Designing a minibinder against Clostridium XkdN

The target is the XkdN protein from Clostridium, or possibly one domain of it. Its binding site is mostly helical, with a short loop, and mixes acidic, basic, polar and hydrophobic side chains.

Target sequence: MNIVDELLKIDEGKIEKVEKEYKIKLKKLGNKEFTFVVKEVDPELISEYQEGLIDMEGKSVEISGTFNMKANLIAESCADVFRNQELLKKFKCPTPIELMKKIMTGGEIEKLYDFVQDINGFTEEKKKDKKKKLKN

Starting binder, 79 residues: GKLTADEQMAQIIEQFDKGELSAKEAIDQAKAVEEDLDPKERIRFKDNFFYYYVEARRRIRRRRREREGRRSGRGRRRQ

Co-folded model of the target and the binder:
């Protein structure tokens, strides 16, 4: 299959953004099930969060670790919740990160992040195989 | 009086956004503010600074792209 030949034939309207629902119980909210609508994030924005606090001279000046990158990527992927000004005001959170930490446990944040990675194509097929094994 | 940690953060981010501080200067000044905070406040400060810093850097980069696009768009406006 030649990618150039196929792209020349493709209708631009068939290029779709990836969006999926993720259901999770939130222990801090009565252990009820909530649904997040998780949307793909532009690659350049993913790079922004992965870059973190590296200055323009290419020297690493790391103040915070992996958590901040993950949390910011989640907030962008689930912007209808974490960038929702009404919710931020209700919960008195100046930033999406504070809202996330207020309504979710660390483990729940990690689970949501794994799904966000999957939506953006970063997840290895090995995780699906692990789930099959556990069912057995 | 003395500025709170949050007020200092806002000033650092504003100066960075305007180009008055380099990225390194902004991060170094934020670290200096962190050093005076107890552990719980330091974690909160770091999380919020990361968020605001990345948002400001996105604005800076967007403005650069728009300036570059205007140079290209100048050719288009000659139609």
């Amino acid at each position: 299959m030649n990618i150039v030949d196929e792209l020349l034939k493709i209708d631009e309207g068939k290029i779709e953004k990836v969006e999926k629902e993720y259901k999770i119980k939130l222990k801090k909210l009565g252990n009820k099930e909530f649904t997040f609508v998780v949307k793909e994030v532009d690659p350049e924005l993913i790079s922004e969060y992965q870059e973190g606090l590296i200055d323009m001279e290419g020297k690493s000046v790391e103040i915070s670790g992996t958590f901040n990158m993950k949390a910011n990527l989640i907030a962008e992927s689930c912007a209808d919740v974490f960038r929702n000004q009404e919710l931020l005001k209700k919960f008195k959170c100046p930033t999406p990160i504070e809202l996330m930490k207020k309504i979710m446990t660390g483990g729940e944040i990690e689970k949501l992040y794994d799904f966000v990675q999957d939506i953006n194509g970063f997840t290895e097929e090995k995780k699906k195989d692990k789930k099959k094994k556990l069912k057995n | 009086g003395k500025l709170t940690a949050d007020e200092q953060m806002a000033q650092i981010i504003e100066q960075f956004d305007k180009g008055e501080l380099s990225a390194k200067e902004a991060i170094d000044q934020a670290k200096a503010v962190e050093e005076d905070l107890d552990p719980k406040e330091r974690i909160r400060f770091k999380d919020n600074f990361f968020y605001y810093y990345v948002e400001a850097r996105r604005r800076i980069r967007r403005r650069r792209r728009e300036r570059e696009g205007r140079r290209s768009g100048r050719g288009r406006r000659r139609q």

All structures and binding effects here come from a computer model of the interface, not from experiments. The binder meets the target mainly through helix 3, with help from helix 2. Each variant is made from the best design so far and compared with it. Residues belong to the binder unless marked as the target's.

What does K31M/E34M, in helix 2, do to the starting design?

Result: Predicted binding is essentially unchanged, and the swaps are dropped. K31 only grazes target V61 and E62, whereas M31 rests against target V61. M34 merely brushes that valine. The extra hydrophobic contact may be offset by losses elsewhere, including R57's salt bridge to target E48.

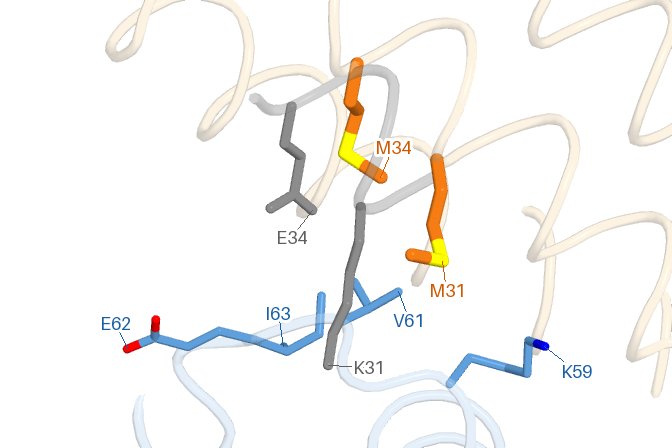
K31M/E34M near target V61 and E62, with old side chains gray, new ones orange and target residues blue. Here and below, any dashes link polar atoms that lie close in one sampled model; the text goes by what most predictions agree on, which may be fewer bonds.

How does I43W/Y53L, in helix 3, fare?

Result: Predicted binding is much weaker. Originally I43 lightly touches target K101, and Y53 lies against target L53. The variant cannot be placed reliably, so added bulk and a lost aromatic ring both remain possible causes.

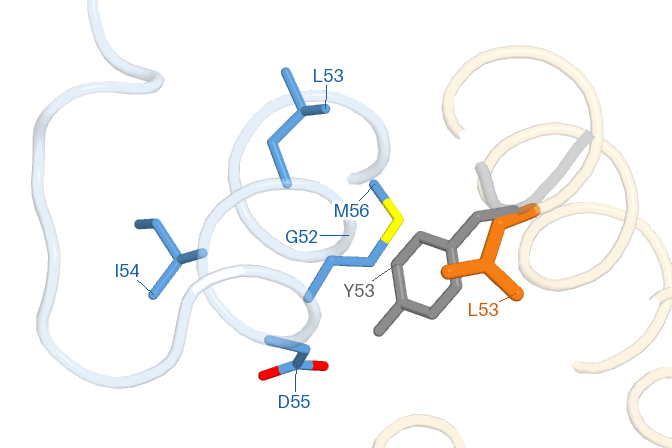
Y53L beside target L53, D55 and M56.

What follows from F50S/R57N?

Result: A large predicted loss. F50 nestles among target G52, L53, N68 and N72, while R57 forms salt bridges with target E48 and E51. No dependable complex emerges, but serine probably leaves the ring's space empty, and asparagine lacks the positive charge.

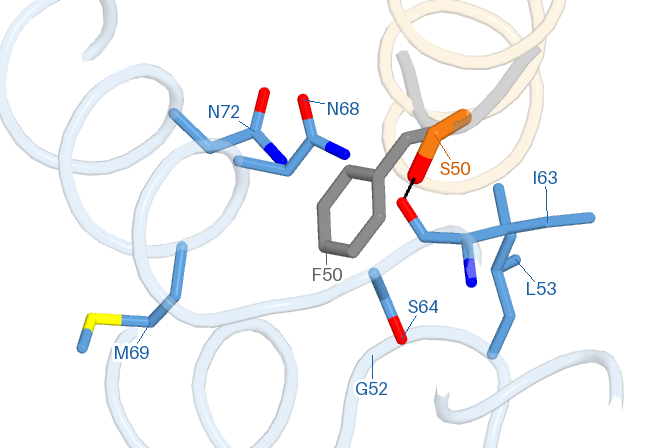
F50S among target G52, L53, N68 and N72.

How does N48L/Y53N compare?

Result: It ranks far worse. N48 hydrogen bonds to target T95 and E98, which a leucine side chain cannot do, and N53 offers target L53 less surface than tyrosine. Either could matter, as the new arrangement is uncertain.

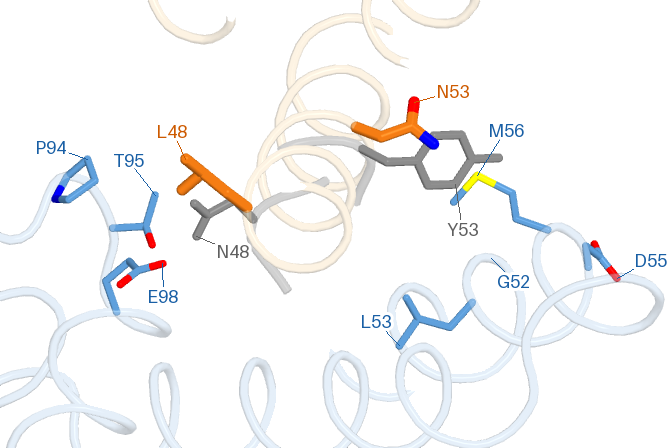
N48L/Y53N with target L53, T95 and E98.

What is the effect of E55H/R61L?

Result: Predicted binding stays about level, so the starting design is retained. H55 trades a salt bridge with target R83 for hydrogen bonds to target Y49 and E76. L61 gives up salt bridges to target E48 and E51. These charge pairs seem replaceable, though a gain could be masking a loss.

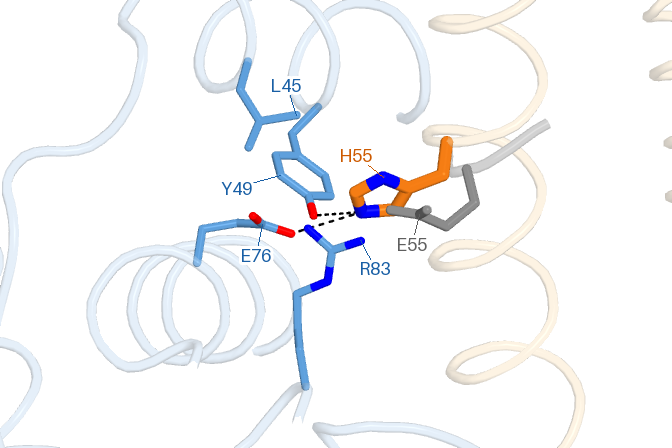
E55H near target Y49, E76 and R83.

What happens with N48R/Y53N?

Result: Predicted binding is sharply reduced, with no trustworthy placement. Arginine could in principle pair with target E98, but may be too long to reproduce N48's hydrogen bonds. Both N48 variants so far also carry Y53N, which alone might explain their outcomes.

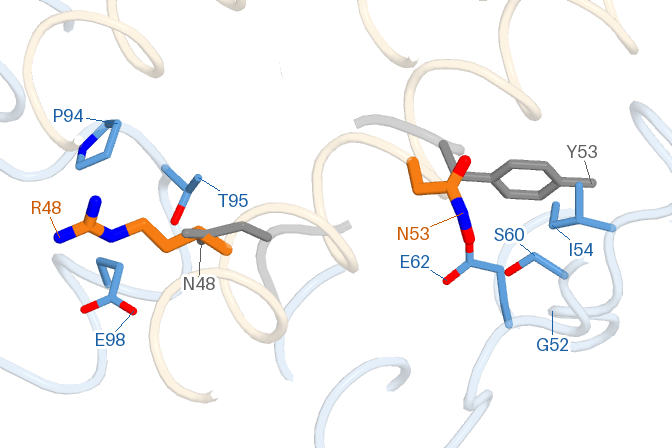
N48R/Y53N with target G52, T95 and E98.

Where does R44Y/R64Y rank?

Result: Far below the starting design. R44 forms a salt bridge with target E98, while R64 has no lasting contact. Losing that bridge is the likelier cause, although the variant's own contacts are unresolved.

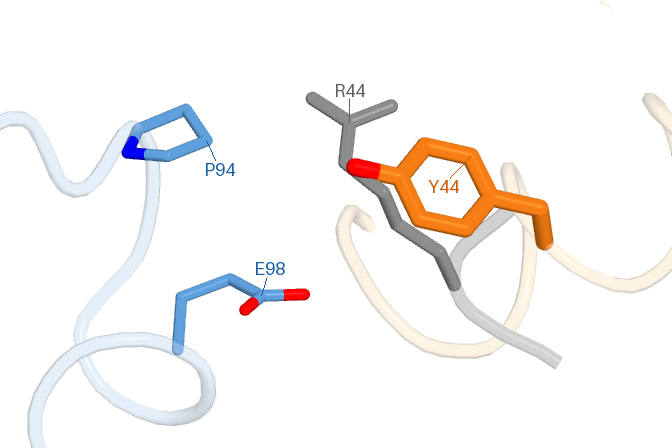
R44Y beside target P94 and E98.

What does F49M/R57L do?

Result: It is predicted to weaken binding greatly. F49 has no regular partner, but R57 bonds to the backbone of target E48 and G52 besides making its salt bridges. Leucine can do neither, a plausible explanation in the absence of a reliable structure.

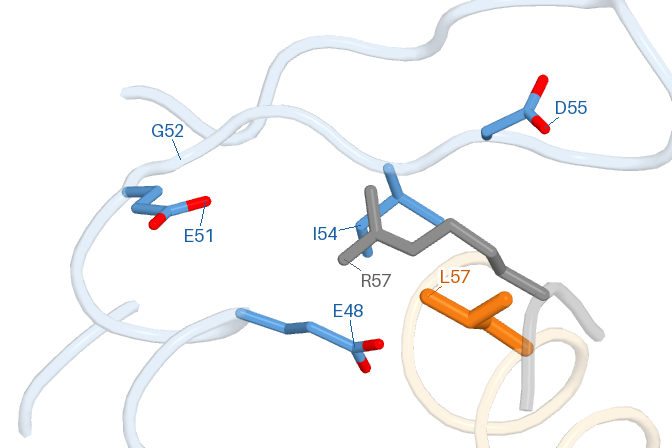
R57L near target E48, E51 and G52.

How does R44D/F49L fare?

Result: Predicted binding is far weaker, and the binder finds no clear position. Aspartate would put negative charge where R44 pairs with target E98, suggesting repulsion. A contribution from F49L cannot be excluded.

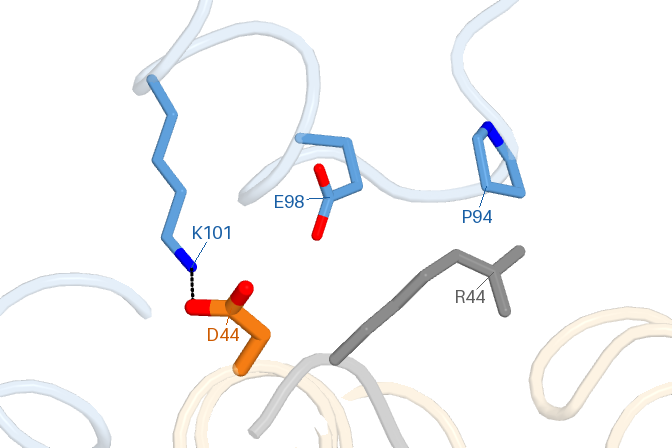
R44D with target P94, E98 and K101.

What comes of Y53V/R58E?

Result: The predicted loss is large. R58 lies against target L45 and E48, close to the like-charged target R83. Glutamate might relieve that repulsion but create another with target E48, while valine removes the ring touching target L53. The model is too uncertain to separate these effects.

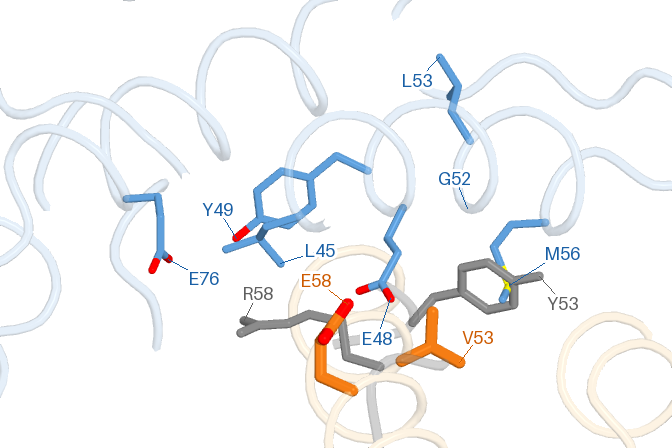
Y53V/R58E near target L45, E48 and L53.

How does I27T/F50D compare?

Result: It ranks much worse, without a credible binding geometry. I27, in helix 2, and F50 both touch target L53, and I27 also meets target V61. Both replacements are more polar, and burying aspartate in place of the phenyl ring is probably costly.

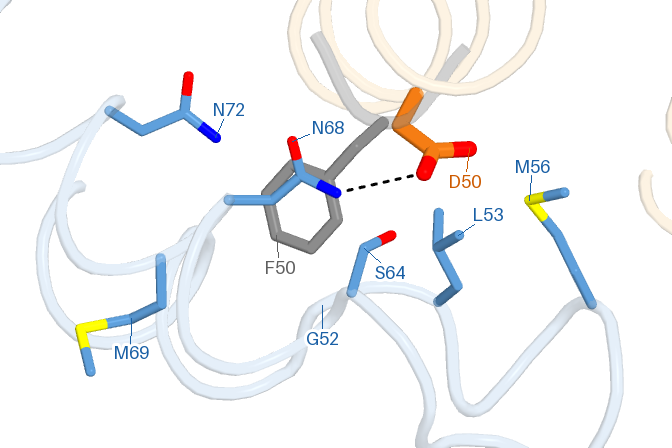
F50D among target G52, L53, N68 and N72.

What is the effect of I27R/E55D?

Result: Predicted binding is reduced. R27 leaves target L53 and V61 for target D55 and M56, hydrogen bonding to the backbone of that aspartate. The binder's shortened D55 loses the salt bridge to target R83. The new contacts apparently fail to repay these and other losses.

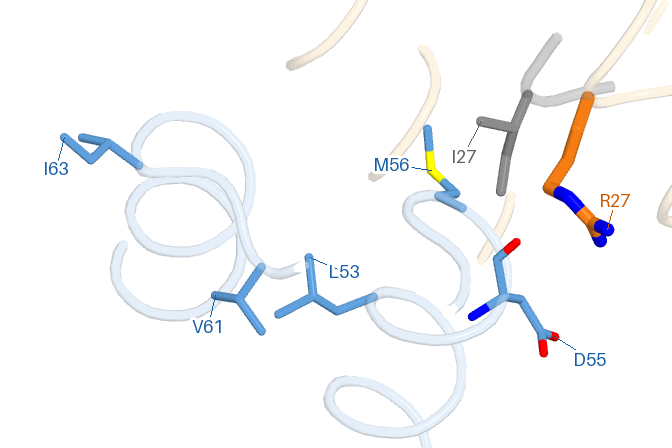
I27R near target L53, D55, M56 and V61.

What happens with Y51W/R64A?

Result: Predicted binding is improved, making this the best design so far. W51 covers target T95 and P96 as tyrosine did, and position 64 stays without a steady partner. Elsewhere, F49 reaches target M56, and D47 gains contact with target F67 but loses its hydrogen bond to target N68. The larger ring may fit better, but the contacts do not establish which swap helps.

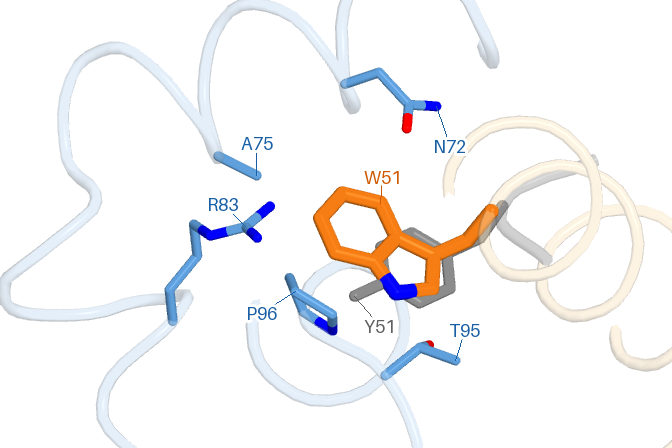
Y51W beside target T95 and P96.

What does N48V/F50T do to this design?

Result: Predicted binding is greatly reduced, and the pair is discarded. Valine cannot keep N48's hydrogen bonds to target T95 and E98. Threonine is probably too small for F50's site, which now includes target M56. No reliable complex is available to check either idea.

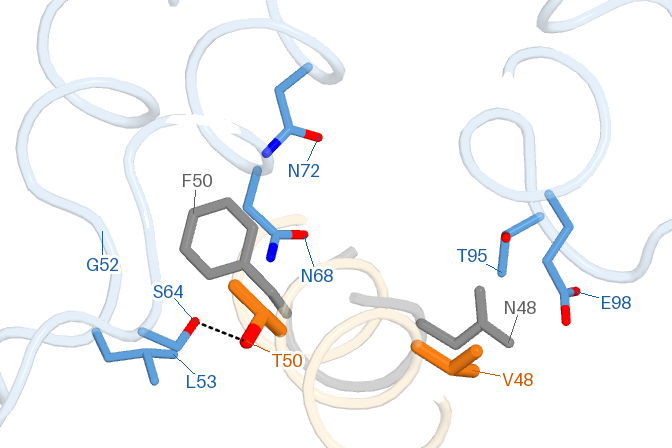
N48V/F50T with target L53, N68, T95 and E98.

How does D47E/E55Q fare?

Result: It is predicted to strengthen binding, and both swaps are kept. The longer E47 retains the salt bridge to target K101 and contact with target F67 while also reaching target I97. Q55 exchanges the salt bridge to target R83 for a hydrogen bond to target Y49. W51 also gains contact with target Y49 and N72. Closer packing may explain the gain, but neither swap is tested alone.

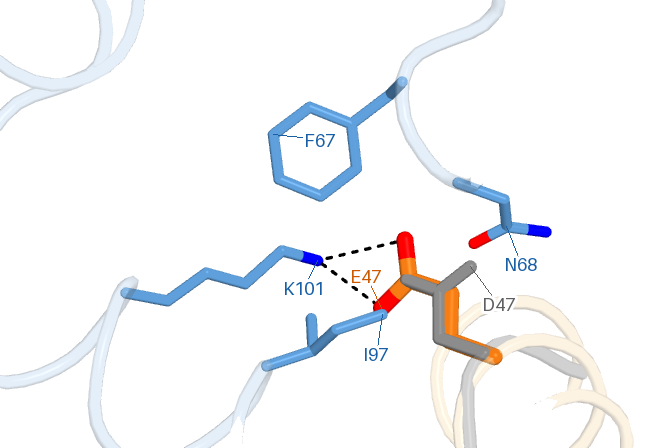
D47E near target F67, I97 and K101.

What follows from K46N/R76P?

Result: Predicted binding is stronger, and the pair is adopted. K46 only skims target E57, whereas N46 hydrogen bonds to target N68. Position 76, in a loop, has no stable target contact before or after. W51 loses contact with target N72. The new hydrogen bond is a plausible cause, though proline could help indirectly.

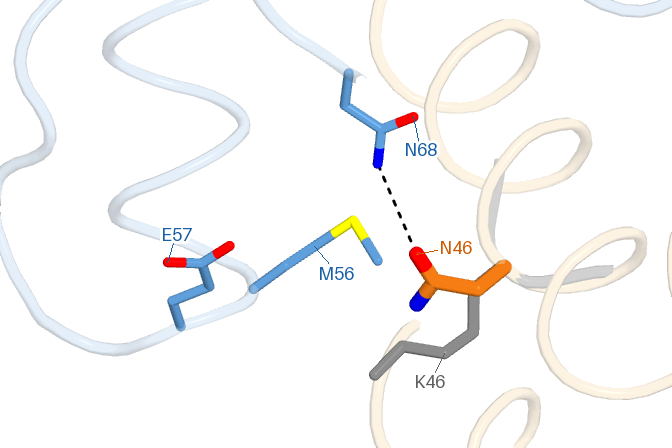
K46N with target M56, E57 and N68.

The overall best design carries K46N/D47E/Y51W/E55Q/R64A/R76P. It ranks far better than the start, and its interface is predicted with confidence.

Final sequence: GKLTADEQMAQIIEQFDKGELSAKEAIDQAKAVEEDLDPKERIRFNENFFWYYVQARRRIRRRAREREGRRSGRGPRRQ

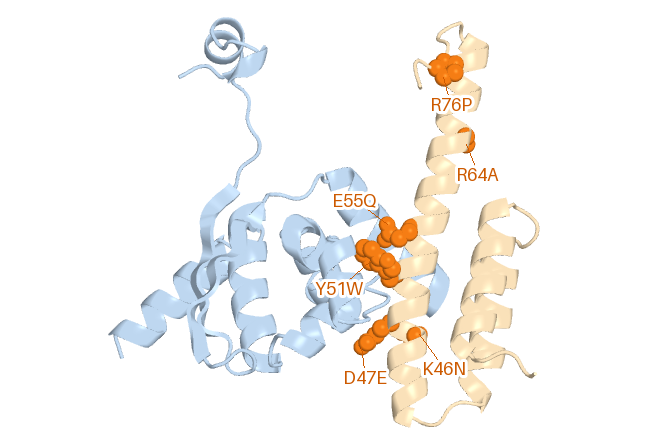
The final complex, with the target pale blue, the binder pale orange and side chains that differ from the start as orange spheres.

For this target, the predictions favor an aromatic core on helix 3: F50 against target Y49, G52, L53 and M56, and W51 over target T95 and P96. Y52 adjoins target P94, Y53 hydrogen bonds to target D55, and hydrophobic I27 and F49 meet target M56. Around this core they favor amides that hydrogen bond: N46 to target N68, N48 to target T95 and E98, and Q55 to target Y49 and R83. Complementary charges complete the pattern, with R44 facing target E98, E47 facing target K101, and R57 facing target E51 and D55.

Because every swap comes paired with another, the cautions are inferences. The predictions argue against small polar or charged residues at 50, removing arginine at 44 or 57, and replacing N48 or the aromatic Y53.